The target was a gelsolin-like domain-containing protein from a Candidatus Lokiarchaeota archaeon, with the sequence MTELEKRFLIFKFDEEGEKFLINSYNEDEEIFKSNKVLIIVNHFDKLIWIWQGKNSNIRMKVIATQEAPKIRDMYGIDYKISAIDEGIETERFQLFFDLI

The starting design was a 94-residue minibinder with the sequence NKEEKKELEKSFERLFKKLDEFDELAEKVRKTDDEDLKERKRIVGALAFSAIKKVQKYQKIINDDDDDDKEEKIEILKIKIEDDLDEIDILLSQ

Co-folded model of the target and the binder:
Amino acid sequence: MTELEKRFLIFKFDEEGEKFLINSYNEDEEIFKSNKVLIIVNHFDKLIWIWQGKNSNIRMKVIATQEAPKIRDMYGIDYKISAIDEGIETERFQLFFDLI
Amino acid sequence: NKEEKKELEKSFERLFKKLDEFDELAEKVRKTDDEDLKERKRIVGALAFSAIKKVQKYQKIINDDDDDDKEEKIEILKIKIEDDLDEIDILLSQ
Repeated sequence: MTELEKRFLIFKFDEEGEKFLINSYNEDEEIFKSNKVLIIVNHFDKLIWIWQGKNSNIRMKVIATQEAPKIRDMYGIDYKISAIDEGIETERFQLFFDLI
Repeated sequence: NKEEKKELEKSFERLFKKLDEFDELAEKVRKTDDEDLKERKRIVGALAFSAIKKVQKYQKIINDDDDDDKEEKIEILKIKIEDDLDEIDILLSQ
């Protein structure tokens, strides 16, 4: 198990609001798809990131935004929730996921 | 706090209702060449996007215990969210 897999849980949301835990950091499959919204639990920084693909629809964004506090409550109320749009990710986010 | 979370939940509820109505508008637009209806859909979509971005800011601020200006910021965001949603209501009623 990689150090990344120990520090992150990633949930993918479909348009119907079903969330799926993604366990396969070891696969070559890209998880940051432009038509998807993700909730990323960063245990290292105690952050919940709502990552929003640039082609994701508004309903996915609303569903993920509503779900983020519920997911945070599973891990700790001291976790901070922040939305991140594809293409303008923070430097911290880019560092953790090797984007660009 | 409990009041802030309740206001946030009202915003989600209202947003979901507007998105259901927006989906109905989008279906009408798909079946027509009416340029006025196409433009209305575009504006409603932009307002819905604007509203969710403000809701996300609201959610972020209510979870920040260290912000002394928190009450002023959330009141301003609440008003701006309602303004976006009110404008959507006007456009969808036409």

The site centred on a target helix that presented the nonpolar Ile58, Val62, Ile63 and Pro69 among the polar Thr65 and Gln66 and the charged Arg59, Lys61, Lys70, Arg72 and Asp73. Beside it lay the strand residues Gln52, Lys80, Ile81, Ala83 and Asp85 and the loop residues Ile77 and Tyr79. The binder met this surface with two helices, the first lying against the target helix and the second reaching across to the strands.

All structures and binding outcomes described here came from computation, not experiment. Each design was compared with the current lead, the best sequence up to that point, which at first was the starting design.

The first design put asparagine in place of the binder's Phe12, and it counted as a heavy loser for predicted binding. In the binder's first helix, the phenylalanine ring had rested on the target's Val62, Thr65 and Gln66. With asparagine, the model could not place the binder reliably. A small amide probably made a poor cover for a surface that had accommodated a broad, nonpolar ring.

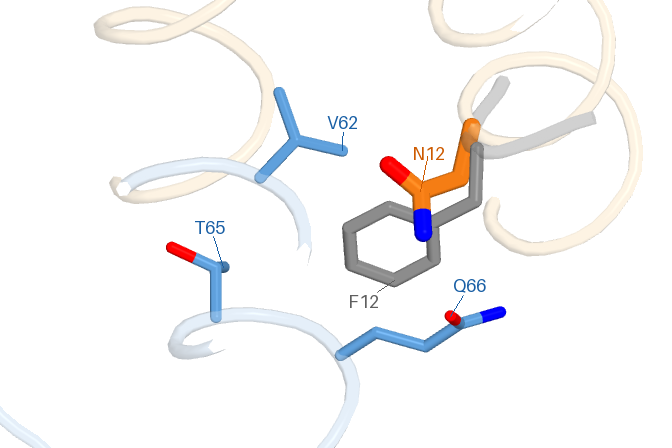
Asparagine in place of Phe12, laid onto the earlier pose near the target's Val62, Thr65 and Gln66, with the old side chain gray, the new one orange and target residues blue. These views use one predicted model apiece and draw its polar contacts as dashes; the text counts only contacts that most of the models share.

By the model's reckoning, the design with tryptophan in place of Leu19 was a far weaker binder than the current lead. Leu19, further along the first helix, had nestled against the target's Ile58, Arg59 and Val62, and the variant had no dependable binding position. Tryptophan is also hydrophobic, so the likely difficulty was fitting its large, rigid ring into a space suited to leucine.

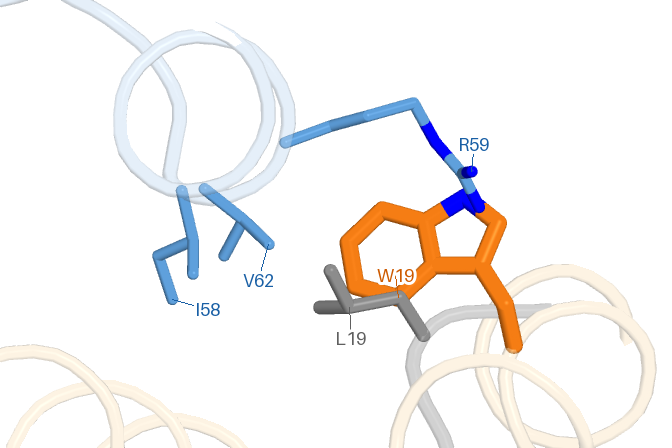
Tryptophan in place of Leu19, overlaid on the earlier pose with the target's Ile58, Arg59 and Val62.

What phenylalanine in place of Lys53 did to predicted binding was weaken it greatly. From the binder's second helix, the lysine had formed a salt bridge with the target's Asp85. The variant yielded no trustworthy complex, plausibly because an uncharged ring could not replace that pairing and made a poor neighbour for a carboxylate.

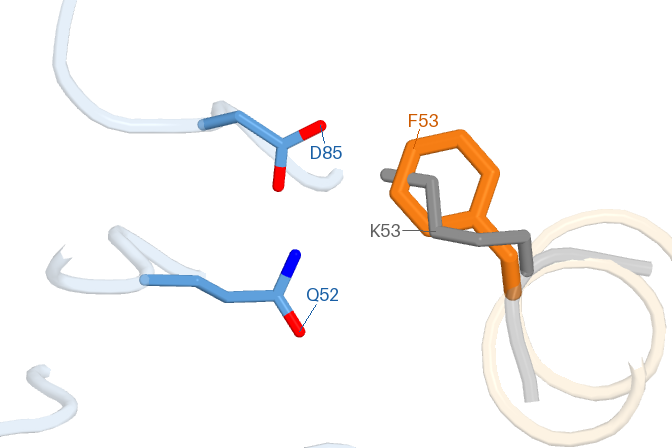
Phenylalanine in place of Lys53, overlaid on the earlier pose with the target's Gln52 and Asp85.

Threonine in place of Phe12 came out as a heavy loser for modelled binding. The ring's packing on the target's Val62, Thr65 and Gln66 again gave way to an uncertain arrangement of the two proteins. Two different small polar residues had now fared alike, suggesting that this position needed nonpolar bulk.

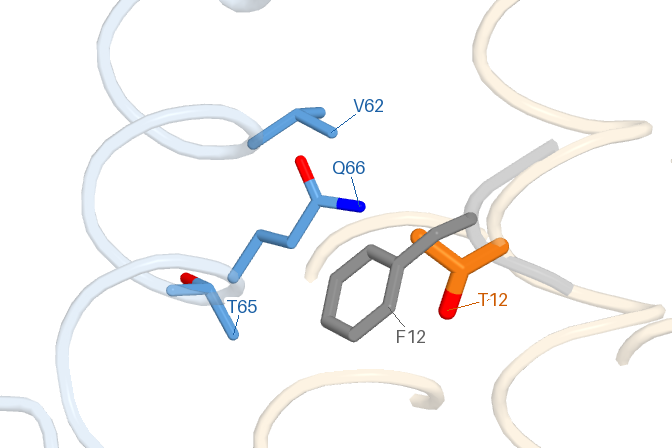
Threonine in place of Phe12, overlaid on the earlier pose with the target's Val62, Thr65 and Gln66.

As the model judged it, the design with serine in place of Lys60 was a stronger binder, and it became the current lead. The lysine, in the second helix, had only grazed the target's Ile81 and Ser82, and the serine just brushed Ile81. The binder's Gln59 also lost its packing on Ile81, so the contacts did not explain the gain. A short side chain may simply have sat more easily beside the target strand.

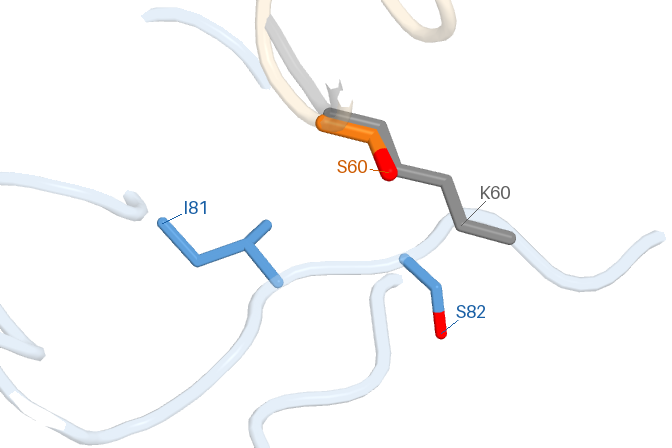
Serine in place of Lys60, with the target's Ile81 and Ser82.

Together, tryptophan in place of Phe12, methionine in place of Leu19 and asparagine in place of Asp23 sharply weakened computed binding. In the current lead, Phe12 had covered the target's Val62, Thr65 and Gln66, Leu19 had lain against Ile58 and Arg59, and Asp23 had formed a salt bridge with Arg59. No reliable complex emerged. The design reshaped both packing residues and removed a negative charge, so no single substitution could be blamed.

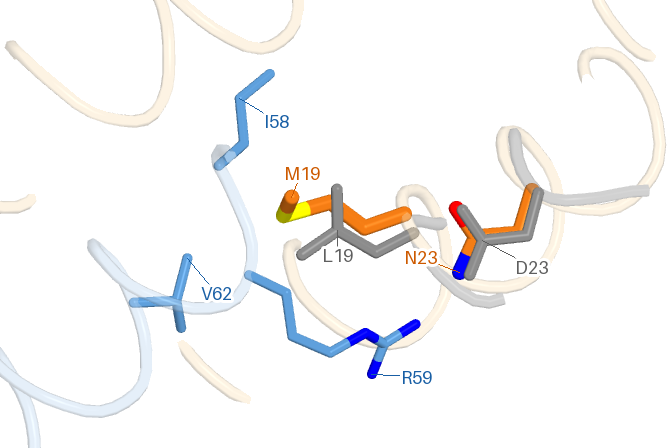
Methionine in place of Leu19 and asparagine in place of Asp23, overlaid on the earlier pose with the target's Ile58, Arg59 and Val62.

Valine in place of Gln59 counted as a winner for predicted binding and joined Ser60 in the current lead. The glutamine, in the second helix, had hydrogen-bonded to the backbone of the target's Thr65 and touched Pro69. Valine gave up that bond but packed against Thr65, Pro69 and Ile81. Nearby, the binder's Asn63 gained packing on the target's Arg72 and Ile81, and its Asp64 on Lys80. A compact hydrophobic group apparently suited this largely nonpolar spot, and may have let the end of the helix settle closer.

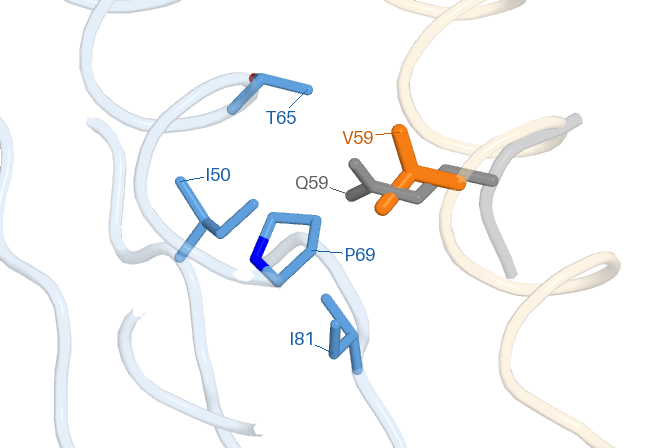
Valine in place of Gln59, with the target's Ile50, Thr65, Pro69 and Ile81.

By the model's estimate, the design with leucine in place of Phe16, threonine in place of Ile52 and methionine in place of Gln56 bound far more weakly than the current lead. Phe16 had packed on the target's Val62 and Ile63, and Ile52 on Lys61, Val62 and Thr65. Gln56 had hydrogen-bonded to the target's Gln52 and Thr65 while resting on Thr65 and Ala83. The variant could not be positioned with any assurance. Smaller packing groups and the loss of the amide were all plausible causes, and their effects could not be separated.

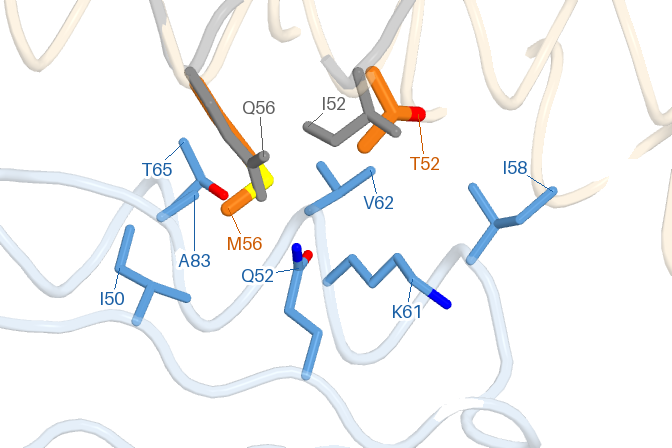
Methionine in place of Gln56 and threonine in place of Ile52, overlaid on the earlier pose with target residues including Gln52, Lys61, Val62, Thr65 and Ala83.

The effect of valine in place of Gln56 was to weaken predicted binding severely. The model gave no dependable complex, and valine could not have made the glutamine's hydrogen bonds to the target's Gln52 and Thr65. Neither could the methionine tried earlier, so this position appeared to need a polar tip. Exchanging glutamine for valine had helped at the binder's position 59, but there the surroundings were less polar.

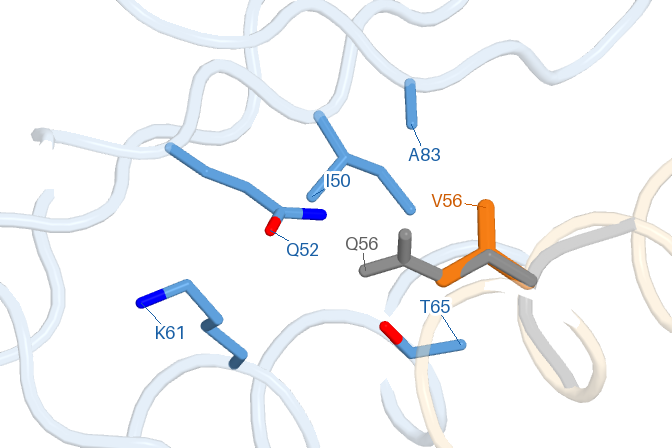
Valine in place of Gln56, with target residues including Gln52, Thr65 and Ala83.

The combination of arginine in place of Lys28, leucine in place of Val55 and serine in place of Asn63 was a winner for modelled binding, and all three entered the current lead. Position 28 had no persistent contact with the target before or after, and position 55 only skimmed Thr65 with either residue. Ser63, at the end of the second helix, kept the asparagine's backbone hydrogen bond to the target's Arg72 and its packing on Arg72 and Ile81. It added packing on Lys80 and a hydrogen bond to the backbone of Ile81. This made serine the likeliest contributor, although the design did not isolate it.

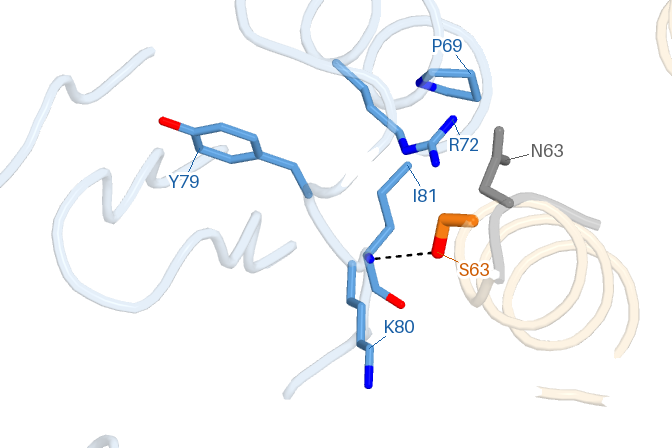
Serine in place of Asn63, with the target's Pro69, Arg72, Tyr79, Lys80 and Ile81.

In the model's view, the design with glutamate in place of Arg42, glutamine in place of Val59 and lysine in place of Ser60 was a much weaker binder than the current lead. Neither residue at position 42 made lasting contact with the target. Gln59 regained its bond to the target's Thr65 backbone and stayed against Ile81, but lost valine's packing on Pro69. Ser60 had by then acquired a hydrogen bond to the Ile81 backbone, whereas lysine only grazed Ile81 and Ser82. The binder's Ser63 also lost its contacts with Arg72 and Lys80. The result fitted the idea that short side chains let this region lie close to the target, though a contribution from Glu42 could not be excluded.

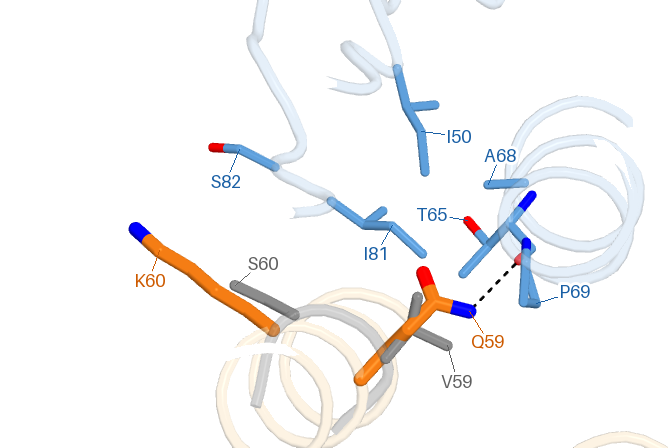
Glutamine in place of Val59 and lysine in place of Ser60, with target residues including Thr65, Pro69, Ile81 and Ser82.

What arginine in place of Leu19, valine in place of Ile52 and methionine in place of Lys53 did to computed binding was weaken it drastically. Leu19 had packed on the target's Ile58, Arg59 and Val62, with a backbone hydrogen bond to Arg59. Ile52 had lain against Lys61, Val62 and Thr65, and Lys53 had paired with Asp85. No reliable binding arrangement remained. Placing a positive charge beside Arg59, trimming a packing residue and removing a salt bridge could each have contributed.

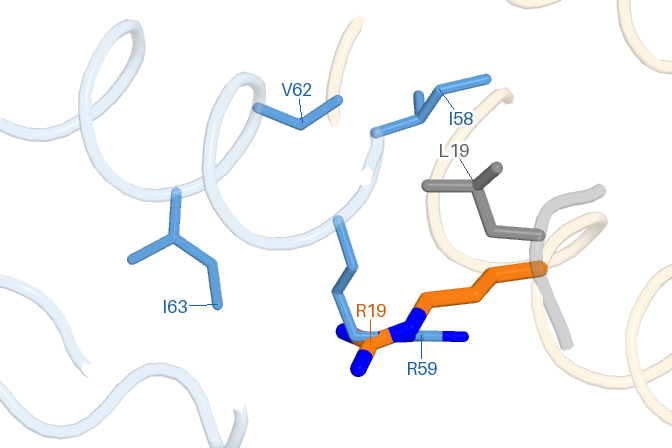
Arginine in place of Leu19, overlaid on the earlier pose with the target's Ile58, Arg59, Val62 and Ile63.

Lysine in place of Leu19, methionine in place of Leu55 and glutamate in place of Asp66 together made a heavy loser for predicted binding. Leu55 had been marginal to the target's Thr65, while Asp66, in the loop after the second helix, had formed a salt bridge with Lys80. The variant's placement was too uncertain to show new contacts. Glutamate preserved the charge, so suspicion fell mainly on Lys19, which replaced a nonpolar group beside the target's Ile58, Val62 and positively charged Arg59. That remained an inference, though every design that altered Leu19 had fared poorly.

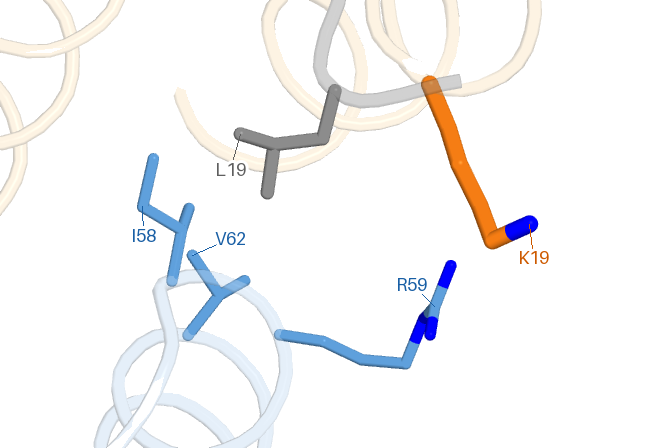
Lysine in place of Leu19, with the target's Ile58, Arg59 and Val62.

By the model's reckoning, the design with alanine in place of Glu9 was about as good a binder as the current lead, which was retained. The glutamate, early in the first helix, had hydrogen-bonded to the target's Gln66, whereas alanine made no consistent contact. The bond was evidently dispensable, perhaps because water could satisfy these polar groups about as well.

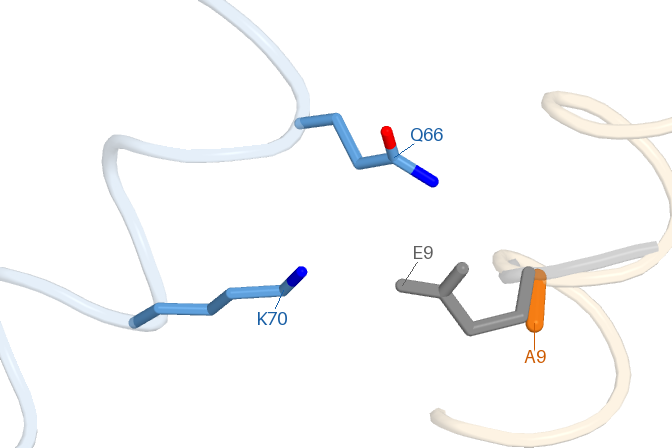
Alanine in place of Glu9, with the target's Gln66 and Lys70.

The joint effect of tyrosine in place of Phe12, valine in place of Asp20 and phenylalanine in place of Asp65 was to weaken predicted binding. Tyr12 stayed against the target's Thr65 and Gln66 and hydrogen-bonded to the Thr65 backbone, but lost the packing on Val62. Val20 only brushed Arg59, with which the aspartate had formed a salt bridge. In the binder's loop, Asp65 had grazed the target's Arg72 and Ile77, and phenylalanine grazed only Ile77. The binder also lost the contacts of Phe16 with Gln66, the Leu19 backbone with Arg59 and Ala48 with Ile58. The new hydrogen bond seemingly did not offset these losses, which could not be assigned to any one substitution.

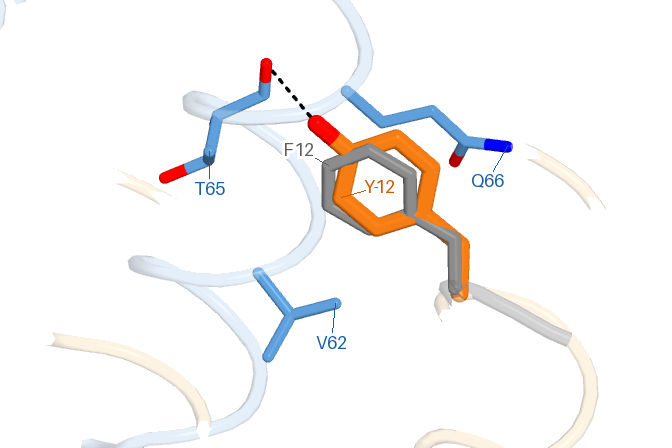
Tyrosine in place of Phe12, with the target's Val62, Thr65 and Gln66.

Arginine in place of Lys5 counted as roughly neutral for modelled binding and was not carried forward. Near the start of the first helix, the lysine had scarcely reached the target's Asp73, whereas arginine formed a salt bridge with it. An ion pair at the rim of an interface often adds little, and that may have been the case here.

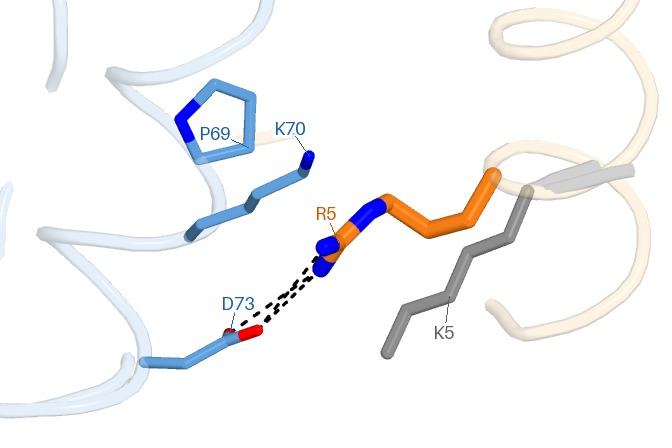
Arginine in place of Lys5, with the target's Pro69, Lys70 and Asp73.

As the model judged it, the design with asparagine in place of Ser63 was a weaker binder than the current lead. Asparagine kept the backbone bond to the target's Arg72 and the packing on Arg72 and Ile81, and it added a further hydrogen bond to Arg72. However, it lost serine's packing on Lys80 and its bond to the Ile81 backbone. This lone reversal showed that serine was preferred here, probably because its small hydroxyl fitted better against the target strand.

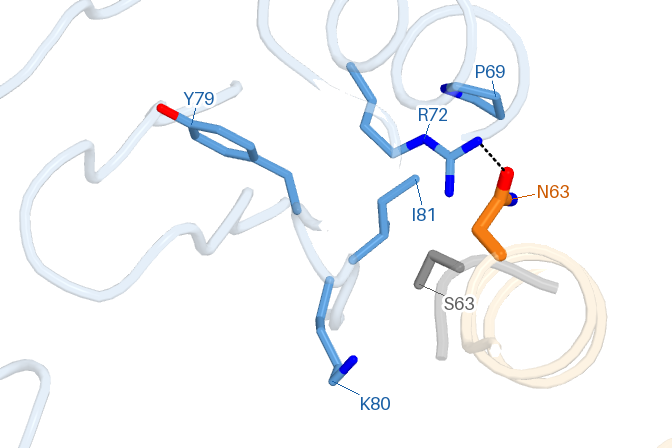
Asparagine in place of Ser63, with the target's Pro69, Arg72, Tyr79, Lys80 and Ile81.

The best design overall therefore carried Arg28, Leu55, Val59, Ser60 and Ser63. It was predicted to bind far better than the starting design, with a confidently modelled interface, and its sequence was NKEEKKELEKSFERLFKKLDEFDELAERVRKTDDEDLKERKRIVGALAFSAIKKLQKYVSIISDDDDDDKEEKIEILKIKIEDDLDEIDILLSQ

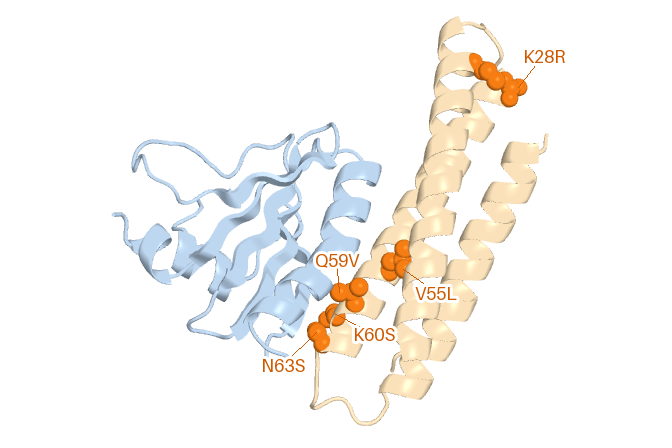
The whole final complex, with the target pale blue, the binder pale orange and the side chains that differ from the start as orange spheres.

Against this target, the predictions favored a well-fitted hydrophobic cover over the helix face around Ile58, Val62 and Thr65. On the binder, that meant phenylalanine at position 12 and leucine at 19, supported by Leu15, Phe16, Ala48 and Ile52, whose individual contributions were not tested. They also favored glutamine at 56, to bond with the target's Gln52 and Thr65, and lysine at 53, opposite Asp85. The binder's Asp20 and Asp23 paired with the target's Arg59, and its Asp64 and Asp66 with Lys80, although none was changed alone. The gains came with short side chains toward the end of the second helix: valine at 59 against the target's Pro69 and Ile81, and serines at 60 and 63 bonding to the Ile81 backbone.

The predictions disfavored small polar residues at binder position 12, a bulky ring and probably a positive charge at 19, nonpolar replacements at 53 and 56, and a return to the longer side chains at 59, 60 and 63. Removing the peripheral hydrogen bond at position 9 or adding a salt bridge at position 5 made little difference to expected binding.